# Fitting a minibinder to a STAS-like domain

The surface this binder covers belongs to a STAS-like domain-containing protein from Paenibacillus. It is made of loops and neighbouring helices, where exposed backbone and serines lie among hydrophobic side chains.

Target sequence: MEIKIQNIVGDNCITREDGQKVYELIFPLLQRKDVVTLDFNNIGVFTSPFLNSAIGPLFKDFSREELREQLLFVNINSVGKSLMKIVIENSSRYYSDEKFRKVHDDILSENEDDGEEN

Starting binder, 63 residues: GPEIVKIKFEVEDGDSFYMIEVKLKNGDFVDMAIPSDEKTYSDENKEEALKIAEKIVKLLEKQ

The two are predicted to dock like this:
């Protein structure tokens, strides 16, 4: 399924609210195992609030591999790619560290609860 | 003007842009990638990017 970002947010990807609109459109599609293509043609400015709201929370519910296979980006210029890469790395690390820490805590908490994760 | 934390001119794959980090009034840090029509850094295109960043900050802080 192809989603043209310009039709949702206009010429620039700026606000958390616009990011949330994108997230709410794509989450149920990804949950159904659909392949979703985001078309960033004609987008100029990108911001971290937009990308953190649109893409970041997906890493809570989907693995990096699932998103790499199901969530595709087309027509994104180097401007957007640079910021998207940072947001994806930060979000993937944040939710992976949380999931990794939670799994470790669950295993360790059946024996001990004082452990700190790394 | 906005509180500029970091600004860097970048060129990648023939695209040129400013990566700008600002601190909002509420203390949040925001990164912005603002395209530049020029392929090289200049004081003039830096000032253009900073004006665009200021408009973006006003928009983010308005609501």
């Amino acid at each position: 399924m192809e989603i043209k970002i310009q039709n949702i947010v206009g010429d620039n990807c700026i606000t958390r609210e616009d990011g949330q609109k994108v997230y709410e459109l794509i989450f149920p599609l990804l949950q159904r195992k659909d392949v979703v293509t985001l078309d960033f043609n004609n987008i100029g400015v990108f911001t971290s609030p937009f990308l953190n709201s649109a893409i970041g929370p997906l890493f809570k519910d989907f693995s990096r591999e699932e998103l790499r296979e199901q969530l595709l980006f087309v027509n994104i210029n180097s401007v957007g790619k640079s910021l998207m890469k940072i947001v994806i790395e930060n979000s993937s690390r944040y939710y992976s560290d949380e999931k990794f820490r939670k799994v470790h805590d669950d295993i360790l908490s059946e024996n001990e609860d004082d452990g700190e994760e790394n | 003007g906005p509180e500029i934390v970091k600004i860097k001119f970048e060129v990648e794959d023939g695209d040129s842009f400013y990566m700008i980090e600002v601190k909002l009034k509420n203390g949040d840090f925001v990164d912005m990638a603002i395209p530049s029509d020029e392929k090289t850094y200049s004081d003039e295109n830096k000032e253009e990017a900073l004006k665009i960043a200021e408009k973006i900050v006003k928009l983010l802080e308005k609501q």

The binder's third strand runs along target residues Gly44 to Pro49. Its first two strands meet the target helix bearing Ser78, Val79, Ser82 and Leu83, while its own helix covers target Ile14. All structures and effects on binding here are a prediction model's plausible guesses, not measurements. Each step starts from the incumbent, the best design so far.

## The third strand and its surroundings

What happens with asparagine in place of Asp15 and lysine in place of Asp31? The binder's Asp15, on the second strand, hydrogen-bonds to target Ser78; Asp31, on the third, bonds through its backbone to target Ser48. Predicted binding is weaker, and the pair is dropped. Lys31 keeps the backbone bonds, but Asn15 loses the bond to Ser78's backbone. Either change could be responsible.

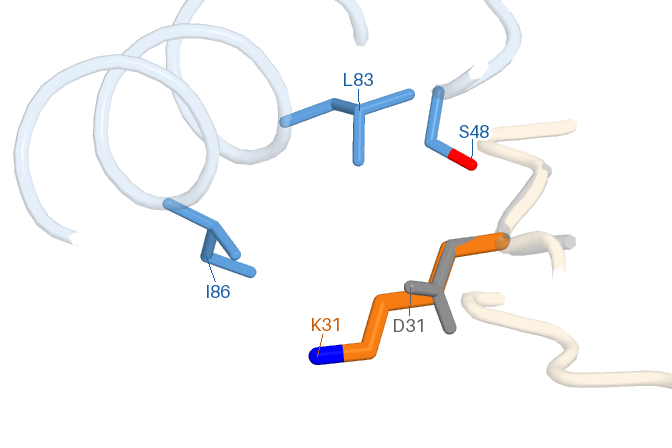
Lysine (orange) in place of Asp31 (gray), with target Ser48, Leu83 and Ile86 in blue. The close-ups each come from a single predicted structure, whose polar contacts are dashed; a bond that most other predictions lack is treated as absent in the text.

What about leucine in place of Asp31, alone? The aspartate holds target Ser48 only through its backbone. This change is predicted to strengthen binding and enters the incumbent. Leu31 preserves those bonds and also rests against target Leu83 and Ile86. Covering these hydrophobic side chains probably outweighs the loss of a hydrogen bond from binder Glu12 to target Ser82.

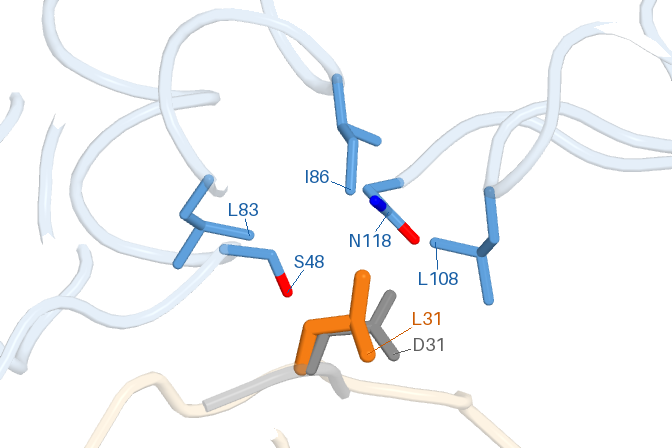
Leucine in place of Asp31, the old binder overlaid on the new pose, near target Ser48, Leu83 and Ile86.

Does glutamate in place of Asp13 matter? This binder loop residue only grazes target Ser78. Predicted binding is about the same, so the incumbent stays. The longer side chain hydrogen-bonds to Ser78 and forms a salt bridge with target Lys81, but competition from water may leave little net gain.

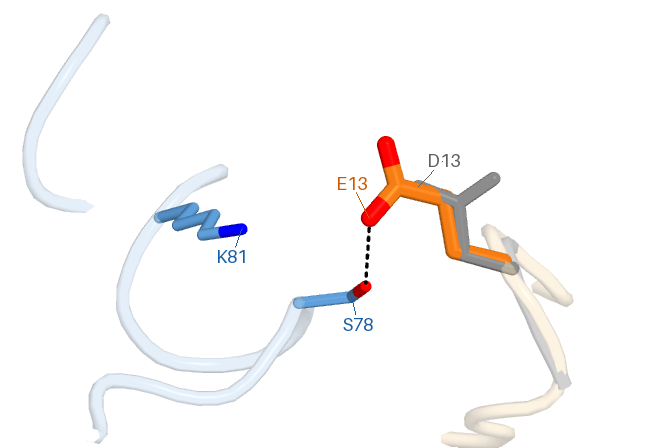
Glutamate in place of Asp13, beside target Ser78 and Lys81.

How does threonine in place of Ile34 fare? The isoleucine, on the third strand, lies against target Val45. The change is predicted to weaken binding and is set aside. Threonine still touches Val45, but its smaller, partly polar side chain is presumably a poorer partner for valine.

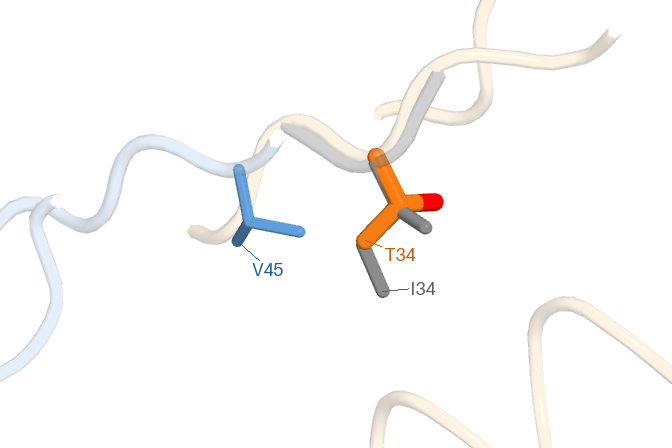
Threonine in place of Ile34, next to target Val45.

## The binder's helix and sheet

What follows from serine in place of Pro35 and glutamine in place of Leu60? The third-strand proline touches target Gly44, Val45 and Val79; the helix leucine touches target Ile14 and Pro49. Predicted binding is much weaker, and neither is kept. Ser35 and Gln60 hydrogen-bond to the backbones of Gly44 and Ile14, respectively, but give up packing against Val45, Val79 and Ile14. The new bonds apparently cannot repay that loss.

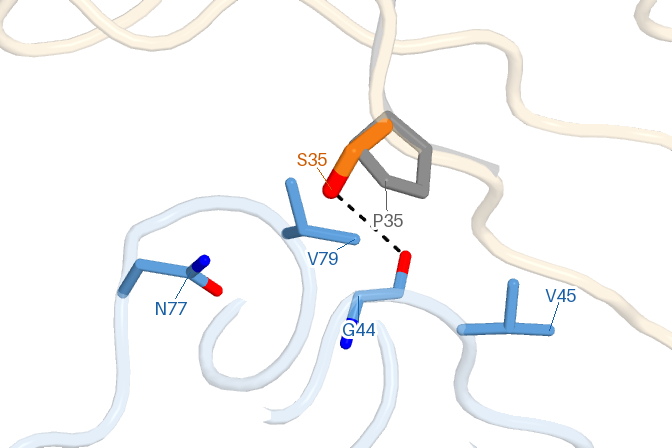
Serine in place of Pro35, among target Gly44, Val45, Asn77 and Val79.

And isoleucine in place of Ser16, with threonine in place of Leu60? The second-strand serine only brushes target Val79, while the leucine covers target Ile14 and Pro49. Together they are predicted to weaken binding greatly, so the incumbent stands. Ile16 finds no lasting contact, and Thr60 scarcely reaches the leucine's partners. Suspicion falls on position 60, though this step does not isolate it.

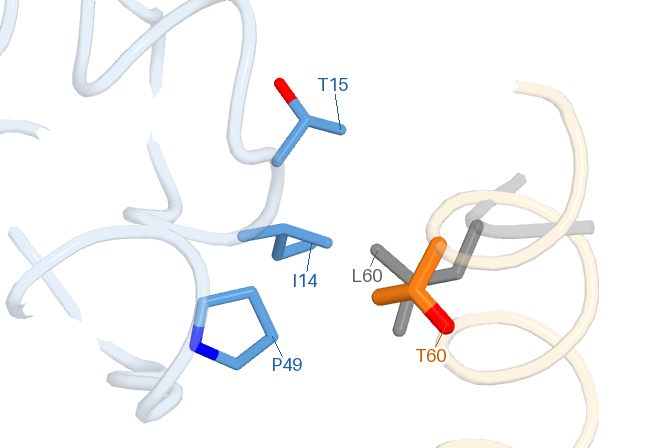
Threonine in place of Leu60, facing target Ile14, Thr15 and Pro49.

What does asparagine in place of Leu31 do? The leucine contacts target Leu83 and Ile86 while its backbone bonds to target Ser48. Predicted binding is weaker, and leucine stays. Asparagine, similar in size but polar, keeps the backbone bonds and loses the packing, which supports a hydrophobic role for this position.

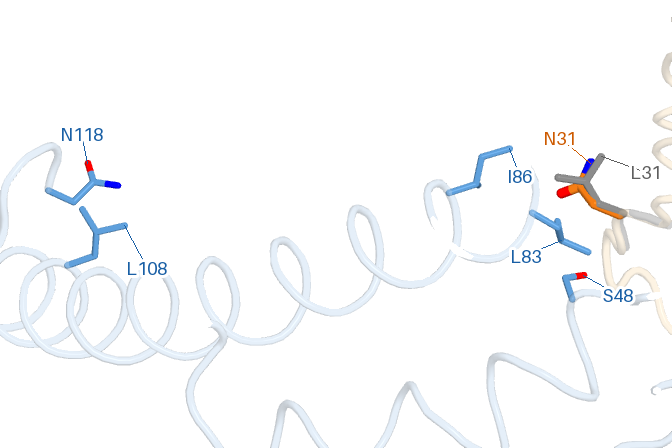
Asparagine in place of Leu31, near target Ser48, Leu83 and Ile86.

How about asparagine in place of Glu12 and methionine in place of Ile56? The first-strand glutamate touches target Ser78 and makes a backbone hydrogen bond to it; the helix isoleucine meets target Ile14. The pair is predicted to weaken binding and is discarded. Both new residues keep the same contacts, which leaves the result unexplained.

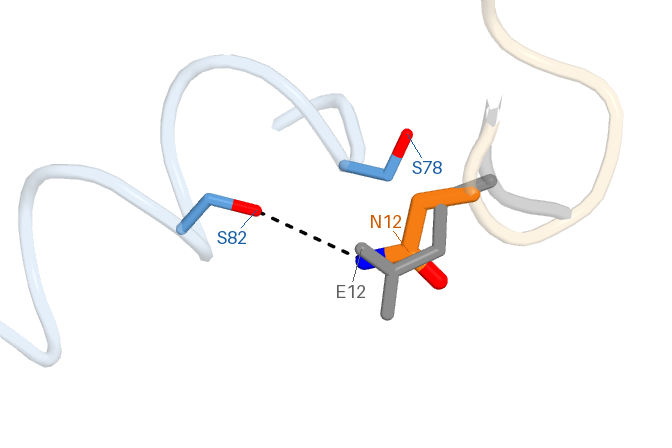
Asparagine in place of Glu12, with target Ser78 and Ser82.

What comes of methionine in place of Ala33? This third-strand alanine pairs backbone to backbone with target Phe46 and touches target Val79 and Leu83. Predicted binding is weaker, so alanine remains. Methionine keeps those contacts, but binder Phe17, Leu31 and Pro35 lose target Ser82, Ile86 and Val79, respectively. Its bulk may prop the surfaces apart.

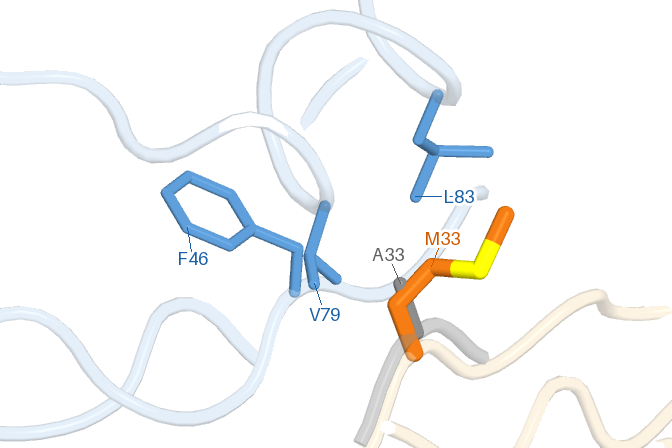
Methionine in place of Ala33, beside target Phe46, Val79 and Leu83.

What is the effect of tryptophan in place of Asp15 and glutamine in place of Leu60? The aspartate hydrogen-bonds to target Ser78, and the leucine sits on target Ile14 and Pro49. Predicted binding is far weaker, and both are dropped. Trp15 spreads over target Asn77, Ser78 and Val79 without the old hydrogen bonds. Gln60 again trades packing on Ile14 for a backbone bond, a likely cost that obscures tryptophan's own effect.

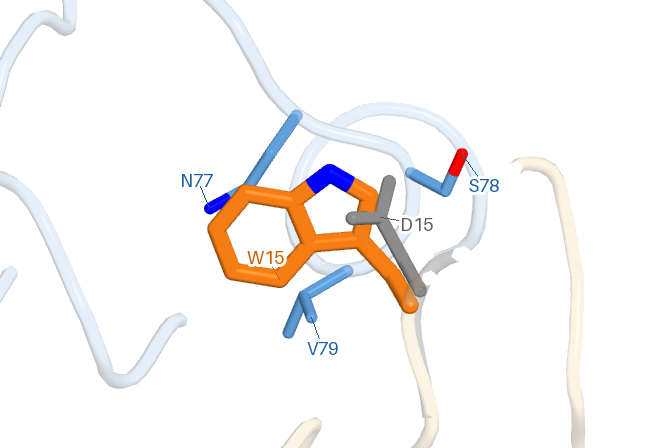
Tryptophan in place of Asp15, with target Asn77, Ser78 and Val79.

## The sheet's face toward the target

Does leucine in place of Ile34 make a difference? The isoleucine's partner is target Val45. Predicted binding is essentially unchanged, and the incumbent keeps isoleucine. Leucine meets the same valine. Taken with the threonine result, this suggests that hydrophobic character matters more here than branching.

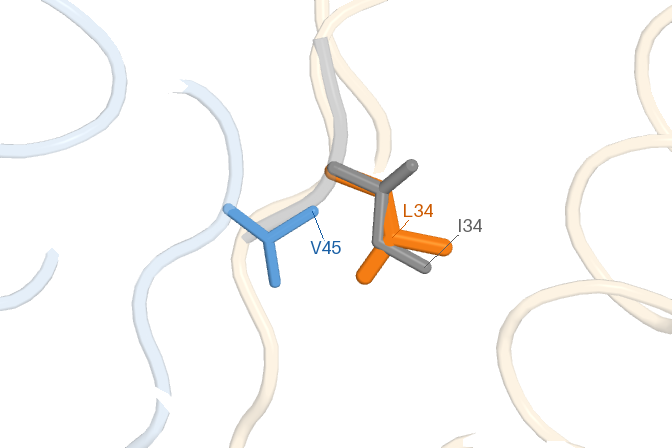
Leucine in place of Ile34, next to target Val45.

What about arginine in place of Phe17 and phenylalanine in place of Met19, both on the second strand? Phe17 lies across target Ser78, Val79 and Ser82, while Met19 lightly touches target Ser82 and Leu83. These changes are predicted to weaken binding sharply and are not kept. Phe19 meets Leu83, but Arg17 retains only Val79, which binder Pro35 loses. A flexible, charged chain probably covers this helix less well than a ring, though either change may contribute.

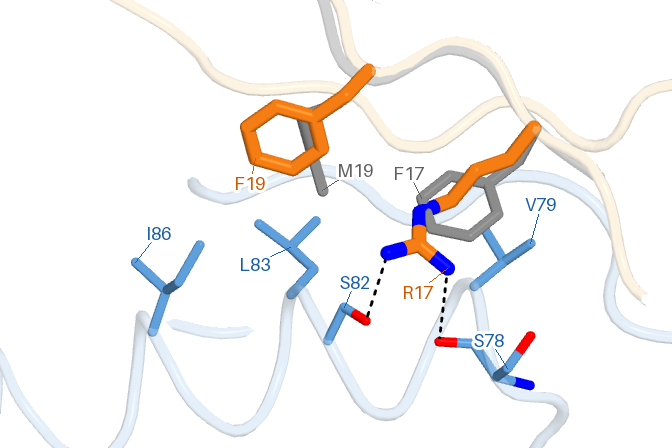
Arginine in place of Phe17 and phenylalanine in place of Met19, facing target Ser78, Val79, Ser82, Leu83 and Ile86.

How do alanine in place of Val30 and glycine in place of Ala33 fare? On the third strand, Val30 touches target Pro49, and Ala33 touches target Val79 and Leu83. Predicted binding is stronger, making this the incumbent. Ala30 still meets Pro49; Gly33 loses its packing but keeps the backbone bond to target Phe46. Binder Ile34 also leaves target Val45. The contacts show no gain, but smaller residues may let the strand settle more comfortably. Neither change can be credited alone.

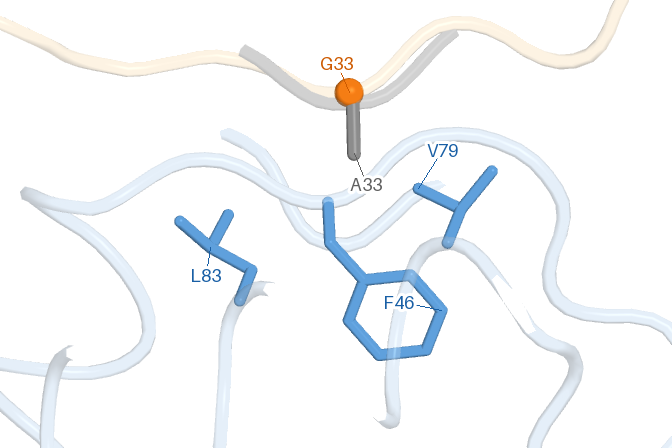
Glycine in place of Ala33, near target Phe46, Val79 and Leu83.

What happens with leucine in place of Phe17? The ring spans target Ser78, Val79 and Ser82. This single change is predicted to weaken binding greatly, so phenylalanine stays. Leucine, like arginine, reaches only Val79. Hydrophobicity alone seems insufficient without the ring's breadth.

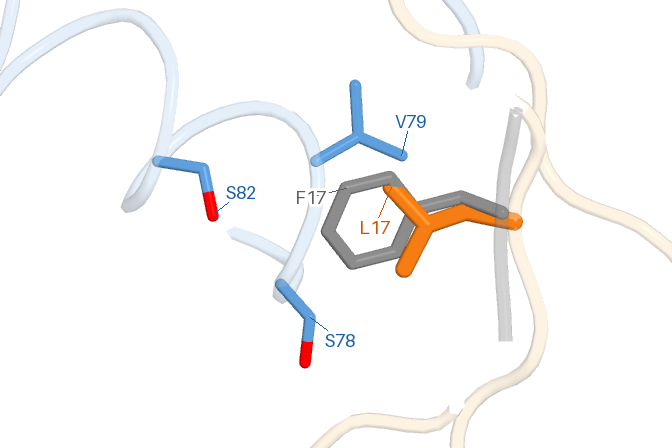
Leucine in place of Phe17, with target Ser78, Val79 and Ser82.

## Around the binder's helix

Do lysine in place of Thr40 and aspartate in place of Glu61 have an effect? Neither the loop threonine nor the helix glutamate is in regular contact with the target. Predicted binding holds about level, and the incumbent stands. The new residues also stay clear. Binder Gln63 gains hydrogen bonds to the backbone of target Arg16 and Glu17, with no evident benefit.

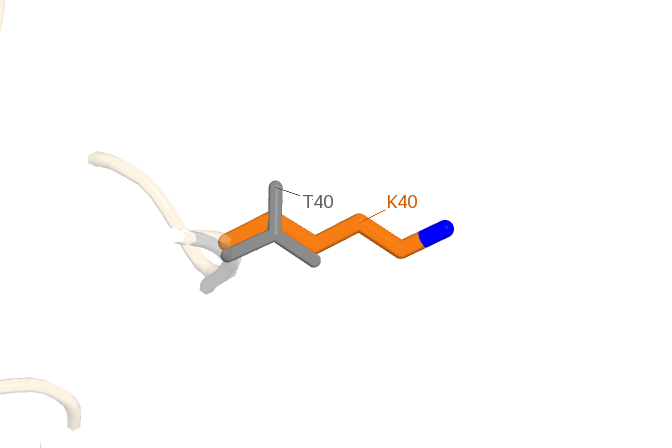
Lysine in place of Thr40, with no target residue close enough to draw.

And glutamine in place of Lys55? This helix lysine has no lasting partner on the target. Predicted binding is much the same, and the change is left behind. Glutamine finds no partner either, which probably explains the indifference, although binder Phe17 slips off target Ser82.

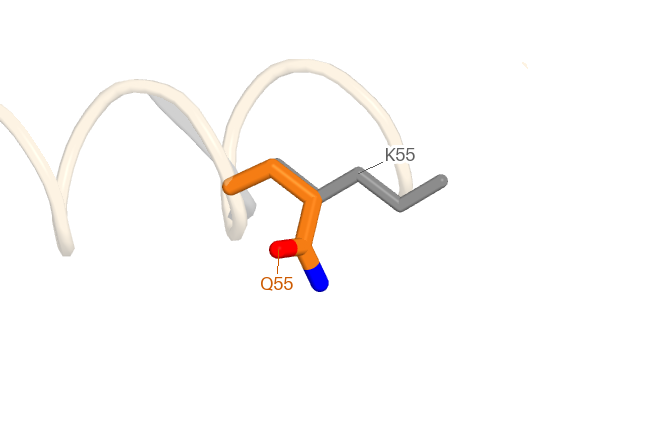
Glutamine in place of Lys55, with no target residue near enough to show.

What results from alanine in place of both Glu12 and Met32? The glutamate's backbone bonds to target Ser78, and the third-strand methionine leans on target Thr47. Predicted binding stays about the same, so the incumbent is retained. Ala12 only skims Ser78, Ala32 hardly reaches target Phe46 and Thr47, and binder Asp15 loses a bond to Ser78. Neither long side chain appears essential.

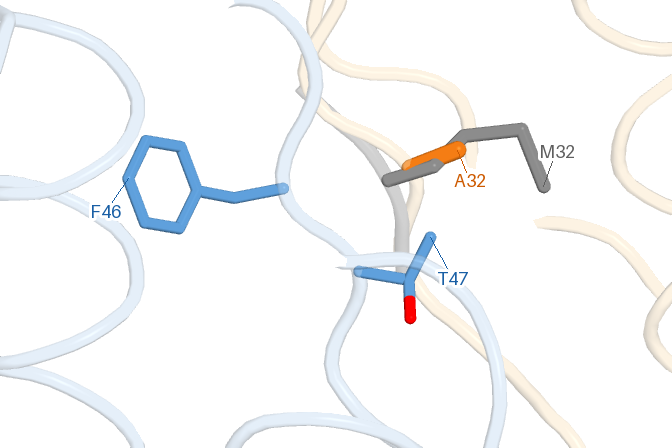
Alanine in place of Met32, beside target Phe46 and Thr47.

What does glutamine in place of Leu60 do by itself? The leucine bridges target Ile14 and Pro49. Predicted binding is far weaker, and leucine is kept. Glutamine touches both residues and even hydrogen-bonds to Ile14's backbone, so the likely cost is burying a polar amide against hydrophobic surface. Position 60 could therefore account for much of the loss in the earlier pairs that changed it.

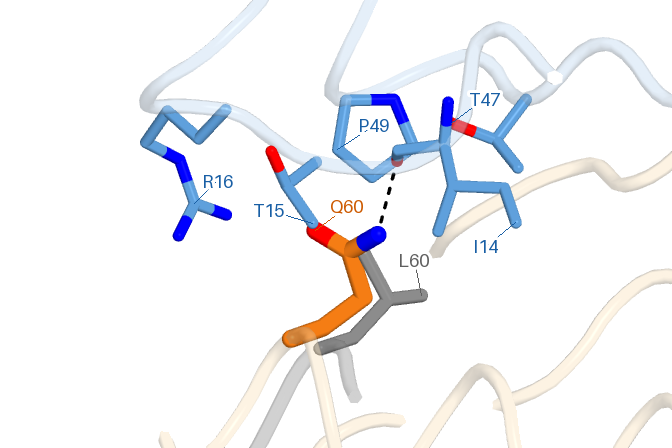
Glutamine in place of Leu60, among target Ile14, Thr15, Arg16, Thr47 and Pro49.

How about isoleucine in place of Met32 and valine in place of Ile56? The methionine rests on target Thr47, and Ile56 on target Ile14. The pair is predicted to strengthen binding and joins the incumbent. Val56 still meets Ile14, Ile32 only brushes target Val45, Phe46 and Thr47, and binder Pro35 loses target Val79. These contacts do not explain the gain. Isoleucine's preference for strands might help, but the two changes are not separated.

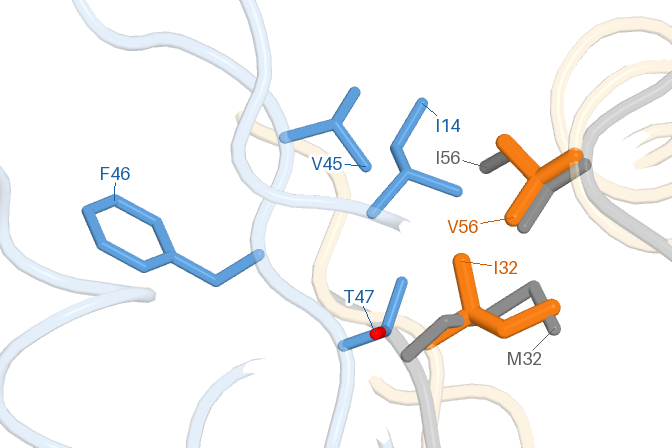
Valine in place of Ile56 and isoleucine in place of Met32, with target Ile14, Val45, Phe46 and Thr47.

## The whole interface

The best design carries Ala30, Leu31, Ile32, Gly33 and Val56. Its predicted binding is far stronger than the starting binder's, and its interface is modelled with confidence.

Final sequence: GPEIVKIKFEVEDGDSFYMIEVKLKNGDFALIGIPSDEKTYSDENKEEALKIAEKVVKLLEKQ

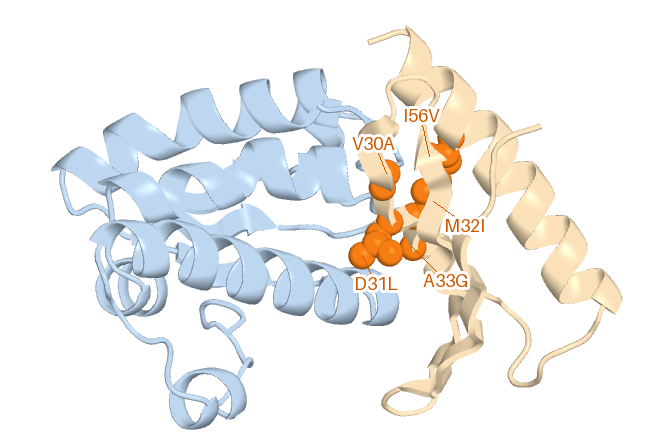
The final complex, with the target pale blue, the binder pale orange and side chains that differ from the start as orange spheres.

The predictions favor a binder strand whose backbone, at positions 31 and 33, hydrogen-bonds to target Ser48 and Phe46. Around it they favor hydrophobic cover: leucine at 31 for target Leu83 and Ile86, a phenylalanine ring at 17 across target Ser78, Val79 and Ser82, and leucine at 60 on target Ile14 and Pro49.

Small residues at binder positions 30 and 33 are favored as a pair, as are isoleucine at 32 and valine at 56. Isoleucine or leucine suits position 34. Binder Asp15 and Pro35 are reasonable to keep, though neither is changed alone.

The predictions argue against polar side chains at 31, 34 and especially 60, against bulk at 33, and against removing the ring at 17. Extra hydrogen bonds or a salt bridge at the rim bring no clear predicted gain, and they appear to be a poor substitute for well-fitted hydrophobic contact.